The target is a hydrolase.

Target sequence: MTTTVYLDVDGVLNAVSRRTPSVKITGWDDWTIKRVGRWPIHHSPAMISELNALAARDDVTFKWVTTWEDSAAKELSPAIGINGQGWEVLRGDQHAWHGQDWWKLKAVRDDVDASSGSFIWIDDDISAERHAIEWAQSRDDVLILSPSSTQALTREDLNFAKSFISAALAVTA

Starting binder sequence: MTTEKRTVEVTIERKDGHLRISERPINGEPLDPEDASPEARSKFLSFYKGMWNEAAEPMKRGEDVTVRRTITLEVEVR

In silico complex, binder last:
Amino acid sequence: MTTTVYLDVDGVLNAVSRRTPSVKITGWDDWTIKRVGRWPIHHSPAMISELNALAARDDVTFKWVTTWEDSAAKELSPAIGINGQGWEVLRGDQHAWHGQDWWKLKAVRDDVDASSGSFIWIDDDISAERHAIEWAQSRDDVLILSPSSTQALTREDLNFAKSFISAALAVTA
Amino acid sequence: MTTEKRTVEVTIERKDGHLRISERPINGEPLDPEDASPEARSKFLSFYKGMWNEAAEPMKRGEDVTVRRTITLEVEVR
Repeated sequence: MTTTVYLDVDGVLNAVSRRTPSVKITGWDDWTIKRVGRWPIHHSPAMISELNALAARDDVTFKWVTTWEDSAAKELSPAIGINGQGWEVLRGDQHAWHGQDWWKLKAVRDDVDASSGSFIWIDDDISAERHAIEWAQSRDDVLILSPSSTQALTREDLNFAKSFISAALAVTA
Repeated sequence: MTTEKRTVEVTIERKDGHLRISERPINGEPLDPEDASPEARSKFLSFYKGMWNEAAEPMKRGEDVTVRRTITLEVEVR
């Protein structure tokens, strides 16, 4: 039994802010900036390390759901040290940027429908997307994590994801 | 084999455009769900689903919300 994690970059791995994210809010105190192409990527190596540990589990699969598309695997991953070079990249028509037709919602929902197990979707935009919230509410096997785009994914978010993975895998076993 | 009870407080909060989910141990050591019985793990998922359903209604209307609940689970003591 597998938990699939759908991961965004901007607002999740990359804190979209000129200011350092709050250690009190995020739990990370090692924020640094790395240029990837022309983009400054404000990230926490400690967060990346924990995501790598999670992705190394035999019962966890990560997939990219990000406007970076292949660049998340090919350029971003080696630059910030996330082991995402081999993760599947979900795609869609990026002109569908919100609402019922939001390309990320369609891509994630279609992938979930074609998959088994449990699912975690991490994206800073989800909390403002009513149809994505409604879709997740209709399921028993989906966890949503929607961090602040300026603070990114927090240690508490990750701890809850770990709890969800453990509980979900045990139920299906 | 000995089982003990662990109580955690789970919070689902949407505030200032983002969602946080956290847990805080109330009694005993932090919860390790891998030590929980199959019944306790199923109870945790049902508990989470109920909290999510409650929080999702105001979130769908673009409203801030806080849902906070406690759950007690049985774990094996090692």

All structures and effects described here come from computation, and none has been measured experimentally.

The first candidate mutates binder Pro33 to Asn, in a loop resting against target Ser163 and Ser166. The predicted outcome for engagement of the target is an improvement. Asn33 keeps the Ser166 contact and hydrogen-bonds to the Ser163 backbone, which proline, lacking a donor, cannot do; this may explain the gain. The candidate becomes the template, the best design so far, on which further mutations are made.

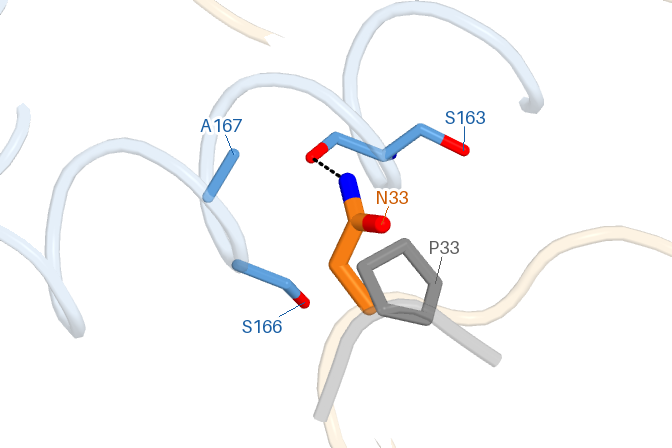
Pro33 to Asn beside target Ser163, Ser166 and Ala167, with the old side chain gray, the new one orange and target residues blue. Each close-up shows one of several predicted models, with close polar atoms joined by dashes; the text goes by what most predictions agree on, which may be fewer bonds.

Next, binder strand residue Arg14, which hydrogen-bonds to the backbone of target Ser127, goes to Gln, and loop residue Leu31, which grazes target Ser163, goes to Tyr. With these mutations, the binder is expected to bind much less tightly. No reliable complex emerges. The shorter glutamine may fall short of Ser127, although the tyrosine could also be responsible.

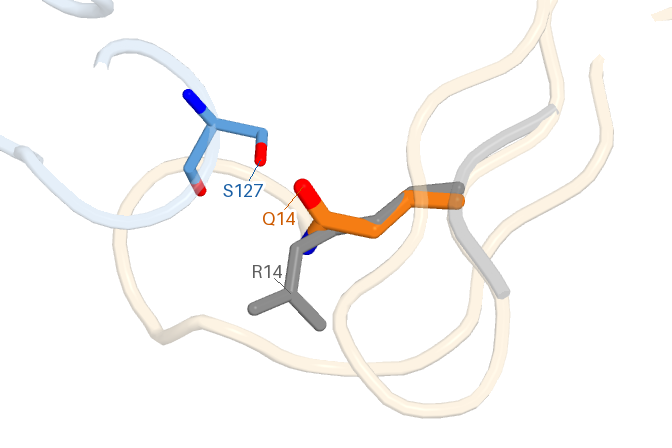
Arg14 to Gln near target Ser127, overlaid on the template's pose.

Another candidate pairs Leu19 to Ser with Tyr48 to Gly. Leu19 lies against target Ile144 and Ser146 and pairs with the Ser146 backbone, while helical Tyr48 contacts target Leu143, Phe160 and Phe164. If tested, it should come out far behind the template. Its placement on the target is uncertain. Both mutations remove nonpolar surface, and glycine may also weaken the helix.

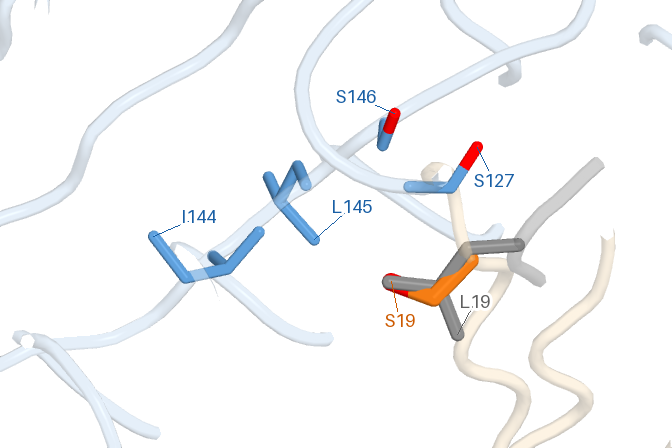
Leu19 to Ser near target Ser127, Ile144, Leu145 and Ser146, overlaid on the template's pose.

Binder Leu45, whose helix sets it against target Phe164, Ala167 and Ala168, is mutated to Phe. Modeling suggests that the binder loses much of its affinity. The ring reaches target Asp140 and Val171 but leaves Ala168, while binder Arg41 and Trp52 lose touch with target Ala167 and Gln137, respectively. The ring is probably too bulky for the helix to sit as before.

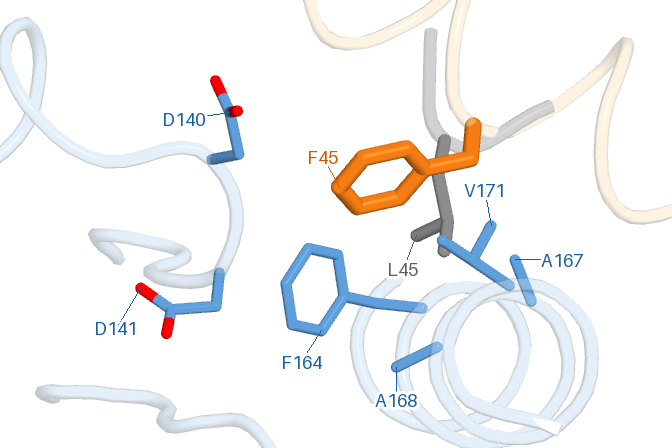
Leu45 to Phe among target Asp140, Phe164, Ala167, Ala168 and Val171.

Asn33 to Leu and Tyr48 to Leu revisit the binder's contacts with target Ser163 and Ser166, and with target Leu143, Phe160 and Phe164. In predicted binding, this candidate is improved. Leu33 gives up the hydrogen bond but covers both serines and Ala167; Leu48 keeps only the two phenylalanines. Aliphatic side chains may fit these surfaces more comfortably, though neither mutation can be credited alone. Both enter the template.

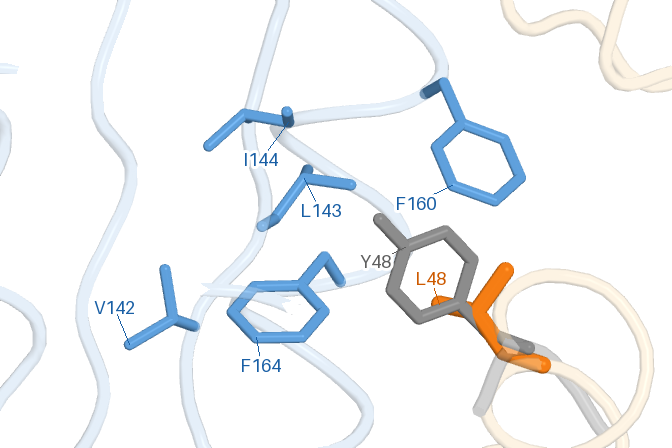
Tyr48 to Leu beside target Leu143, Phe160 and Phe164.

Glu23 to Ala is combined with Phe44 to Lys. Both original binder residues lean on target Phe160; from its strand, Glu23 also hydrogen-bonds to target Ser163, while helical Phe44 touches target Ala167. The computed outcome is a large loss. The model finds no dependable binding mode, plausibly because a hydrogen bond is removed and a charge enters a nonpolar patch.

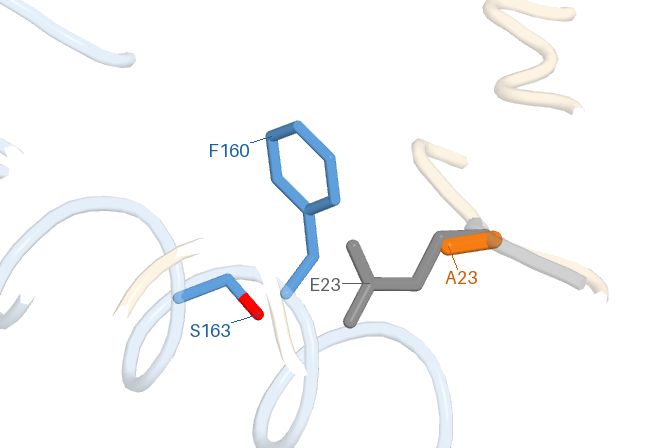
Glu23 to Ala near target Phe160 and Ser163, overlaid on the template's pose.

In the binder helix, Pro38 goes to Ile and Lys60 to Glu. Pro38 has no lasting target contact, whereas Lys60 lies along target Ile133 and Glu134 and hydrogen-bonds to Gln137. The binder is expected to bind far less tightly. No convincing pose results. Repulsion between Glu60 and target Glu134 is one possibility, and a changed helix geometry without the proline is another.

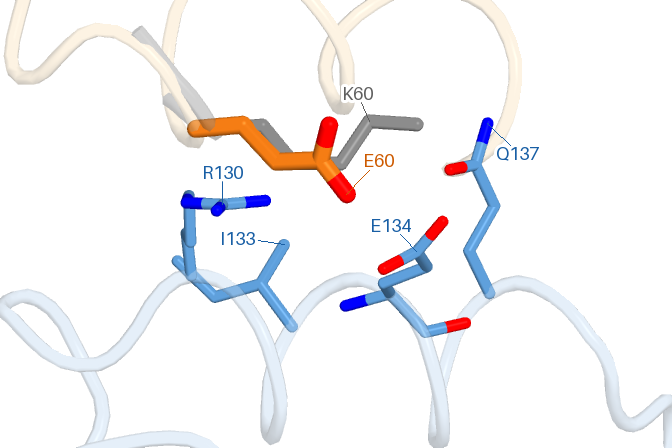
Lys60 to Glu near target Ile133, Glu134 and Gln137, overlaid on the template's pose.

The next candidate carries Glu23 to Gln, at the contact with target Phe160 and Ser163, and Glu57 to Trp, at a helix position that hydrogen-bonds to target Gln137. In a test, it should fall well behind the template. The binder docks differently, with Gln23 against target Leu169 through Thr172 and Trp57 making no stable contact. Altering two polar anchors may leave the original arrangement poorly specified.

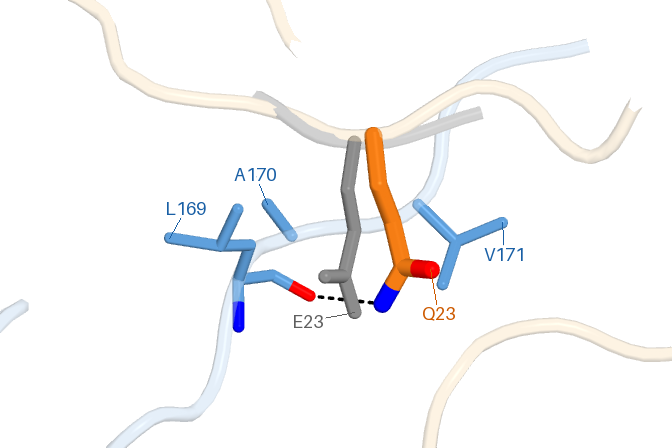
Glu23 to Gln near target Leu169, Ala170 and Val171, with the old binder overlaid on the new pose.

Glu23 to Arg and Phe44 to Leu again alter two binder residues that meet target Phe160. Modeling suggests a large drop in affinity. The complex is poorly defined. Arginine reverses the charge beside target Ser163 and leucine offers less packing surface, so either could be the cause.

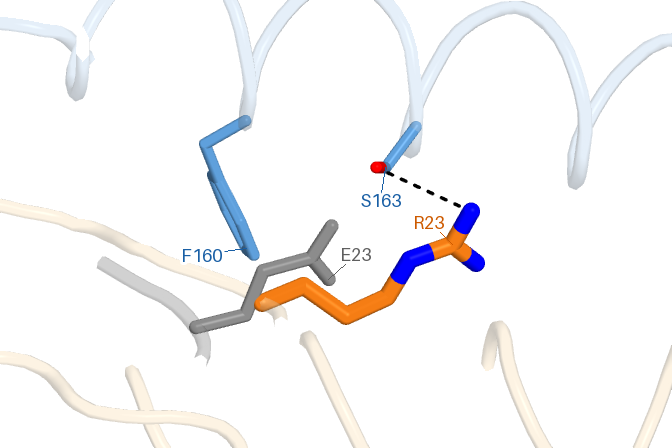
Glu23 to Arg beside target Phe160 and Ser163.

Binder Ala56, on the helix face touching target Gln137, is mutated to Arg. Predicted binding is severely impaired. The binder has no well-supported position on the target, and since this mutation is made alone, the likely reading is that a long, charged side chain does not fit where the helices meet.

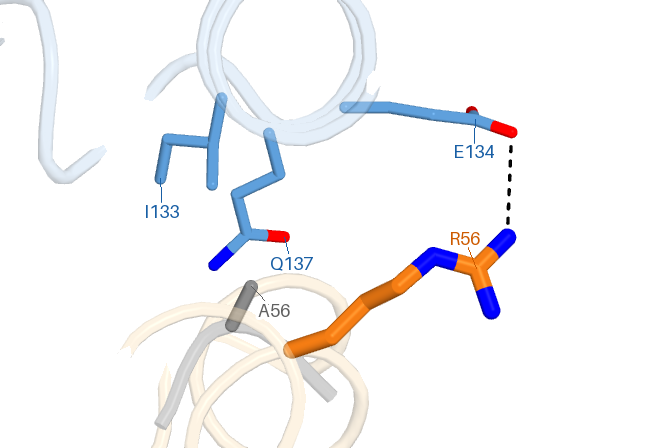
Ala56 to Arg beside target Ile133, Glu134 and Gln137.

Glu34 to Lys changes a binder loop residue that forms a salt bridge with target Arg57 and a hydrogen bond with Ser166. The predicted outcome is essentially no change. Lys34 loses both interactions and only brushes Ser166, suggesting that they contribute little, perhaps because water competes for them. The template keeps Glu34.

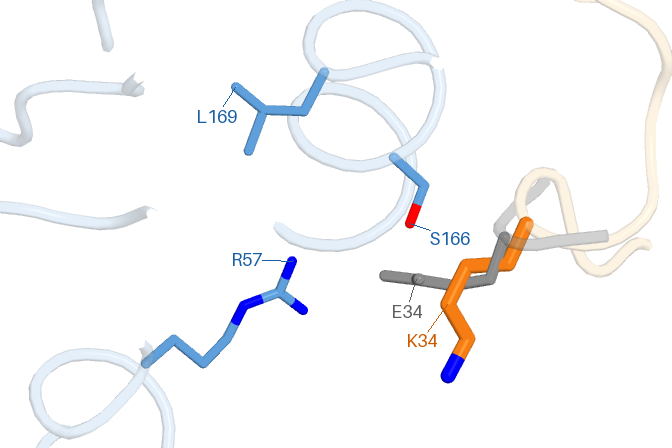
Glu34 to Lys near target Arg57, Ser166 and Leu169.

Two binder helix residues change together: Leu48, against target Phe160 and Phe164, goes to Glu, and Met59, in faint contact with target Ile133, goes to Leu. The binder is expected to bind much more weakly. No trustworthy pose is obtained. Burying a carboxylate against two aromatic rings is the likelier cause, although it is not isolated.

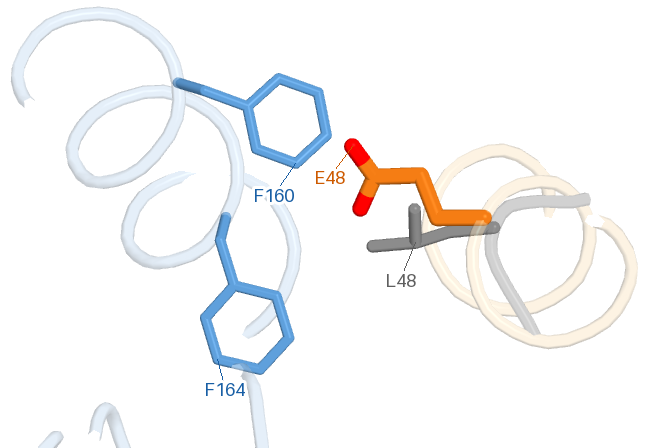
Leu48 to Glu near target Phe160 and Phe164, overlaid on the template's pose.

On the binder's second strand, Ile21 goes to Phe and Ser22 to Thr. The former contacts target Leu145 and Phe160, the latter target Glu156. If tested, this candidate should come out about level with the template. The old contacts persist and Phe21 adds Leu143, but binder Leu48 loses target Phe164, so the added bulk may simply redistribute packing. Neither mutation is kept.

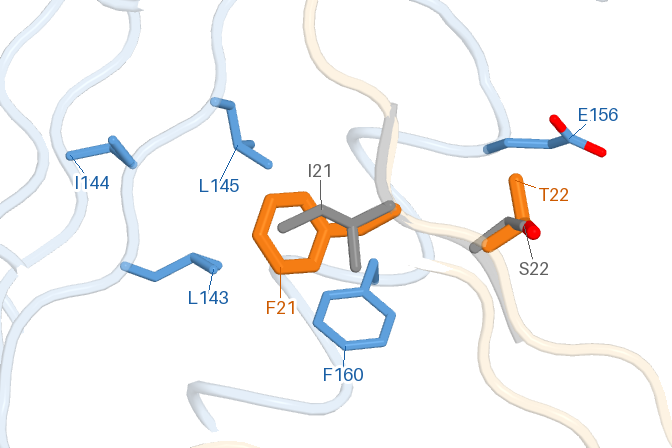
Ile21 to Phe and Ser22 to Thr beside target Leu143, Leu145, Glu156 and Phe160.

Glu23 to Trp and Lys60 to Tyr replace binder residues that hydrogen-bond to target Ser163 and Gln137, respectively. Modeling suggests that much affinity is lost. Both bonds disappear: Trp23 scarcely reaches Ser163, and Tyr60 lies on target Arg130 and Ile133. Binder Leu19 also loses its backbone pairing with target Ser146, so the rings may displace the binder more widely.

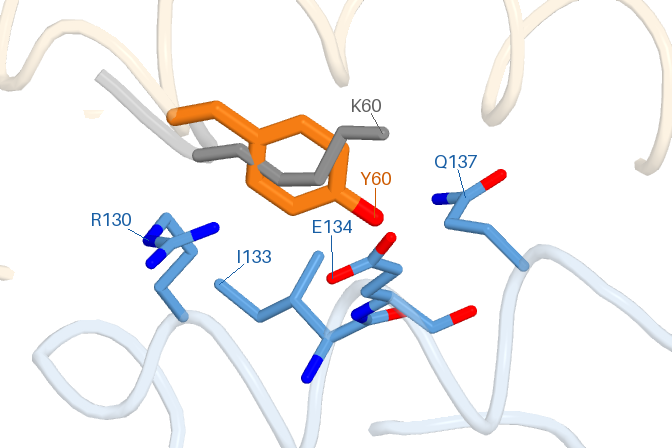
Lys60 to Tyr among target Arg130, Ile133, Glu134 and Gln137.

Arg41 to Tyr and Lys49 to Tyr both fall in the binder helix. Arg41 touches target Ala167, while Lys49 forms a salt bridge with target Asp140 and hydrogen-bonds to the backbone of Gln137 and Arg139. In predicted binding, the candidate is greatly impaired. Its pose is unresolved. Tyrosine probably cannot replace an ammonium group among these oxygen atoms, though position 41 may share the blame.

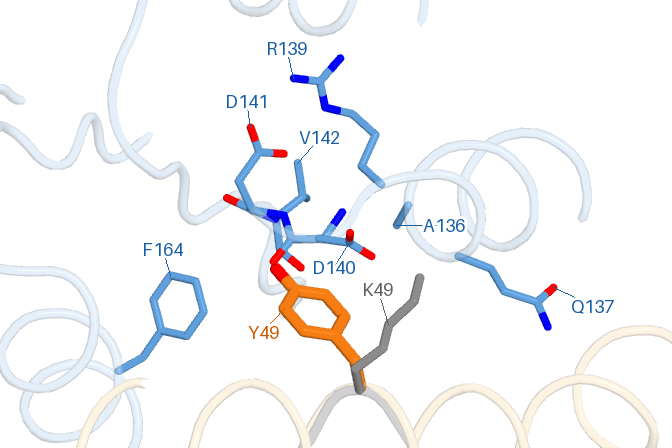
Lys49 to Tyr near target Gln137, Arg139 and Asp140, overlaid on the template's pose.

Val10 to Ile and Ile21 to Ala alter two binder strand residues that contact target Phe160, with Ile21 also touching Leu145. The computed outcome is an improvement. Both new residues retain Phe160, and Ala21 loses Leu145 but gains a backbone hydrogen bond to target Asp157. The smaller residue may let the strand approach while Ile10 fills space, but their separate effects are unknown. Both mutations are kept.

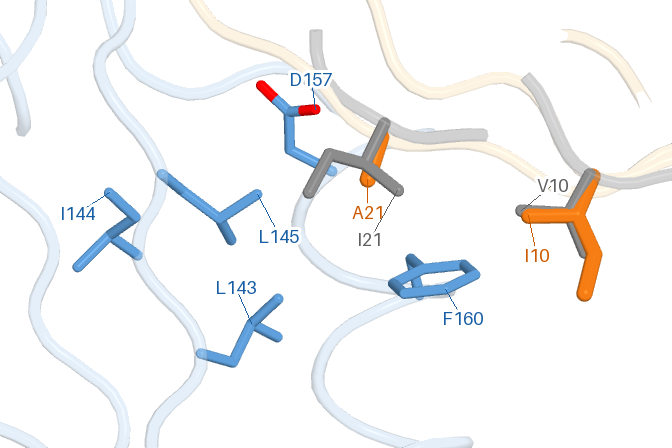
Ile21 to Ala and Val10 to Ile beside target Leu145, Asp157 and Phe160.

This candidate is the best overall, with a confidently modeled interface and predicted binding far better than at the start. It carries Val10 to Ile, Ile21 to Ala, Pro33 to Leu and Tyr48 to Leu.

Final binder sequence: MTTEKRTVEITIERKDGHLRASERPINGEPLDLEDASPEARSKFLSFLKGMWNEAAEPMKRGEDVTVRRTITLEVEVR

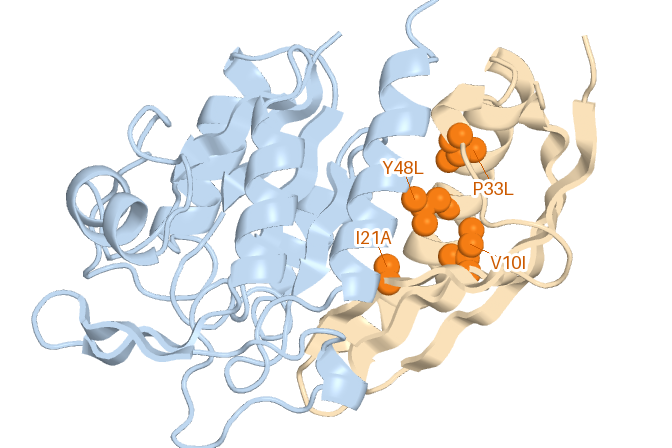
The final complex, with the target pale blue, the binder pale orange and side chains that differ from the start as orange spheres.

The predictions favor a closely fitted nonpolar surface over target Phe160, Phe164 and Ala167, supplied by binder Ile10, Ala21, Leu33, Phe44, Leu45 and Leu48. More bulk is not generally helpful: position 45 prefers leucine to phenylalanine, and position 56, facing target Gln137, prefers alanine to arginine.

Around this patch, the favored designs keep binder Leu19 paired with target Ser146, Arg14 bonded to target Ser127, Glu23 to target Ser163, Lys49 to target Asp140, and Glu57 and Lys60 to target Gln137. Support for these is less direct, since each was changed only alongside another mutation. The salt bridge from binder Glu34 to target Arg57 appears dispensable. On the same paired evidence, the predictions argue against charges at binder positions 44 and 48, an acid facing target Glu134, and aromatic rings in place of the polar anchors.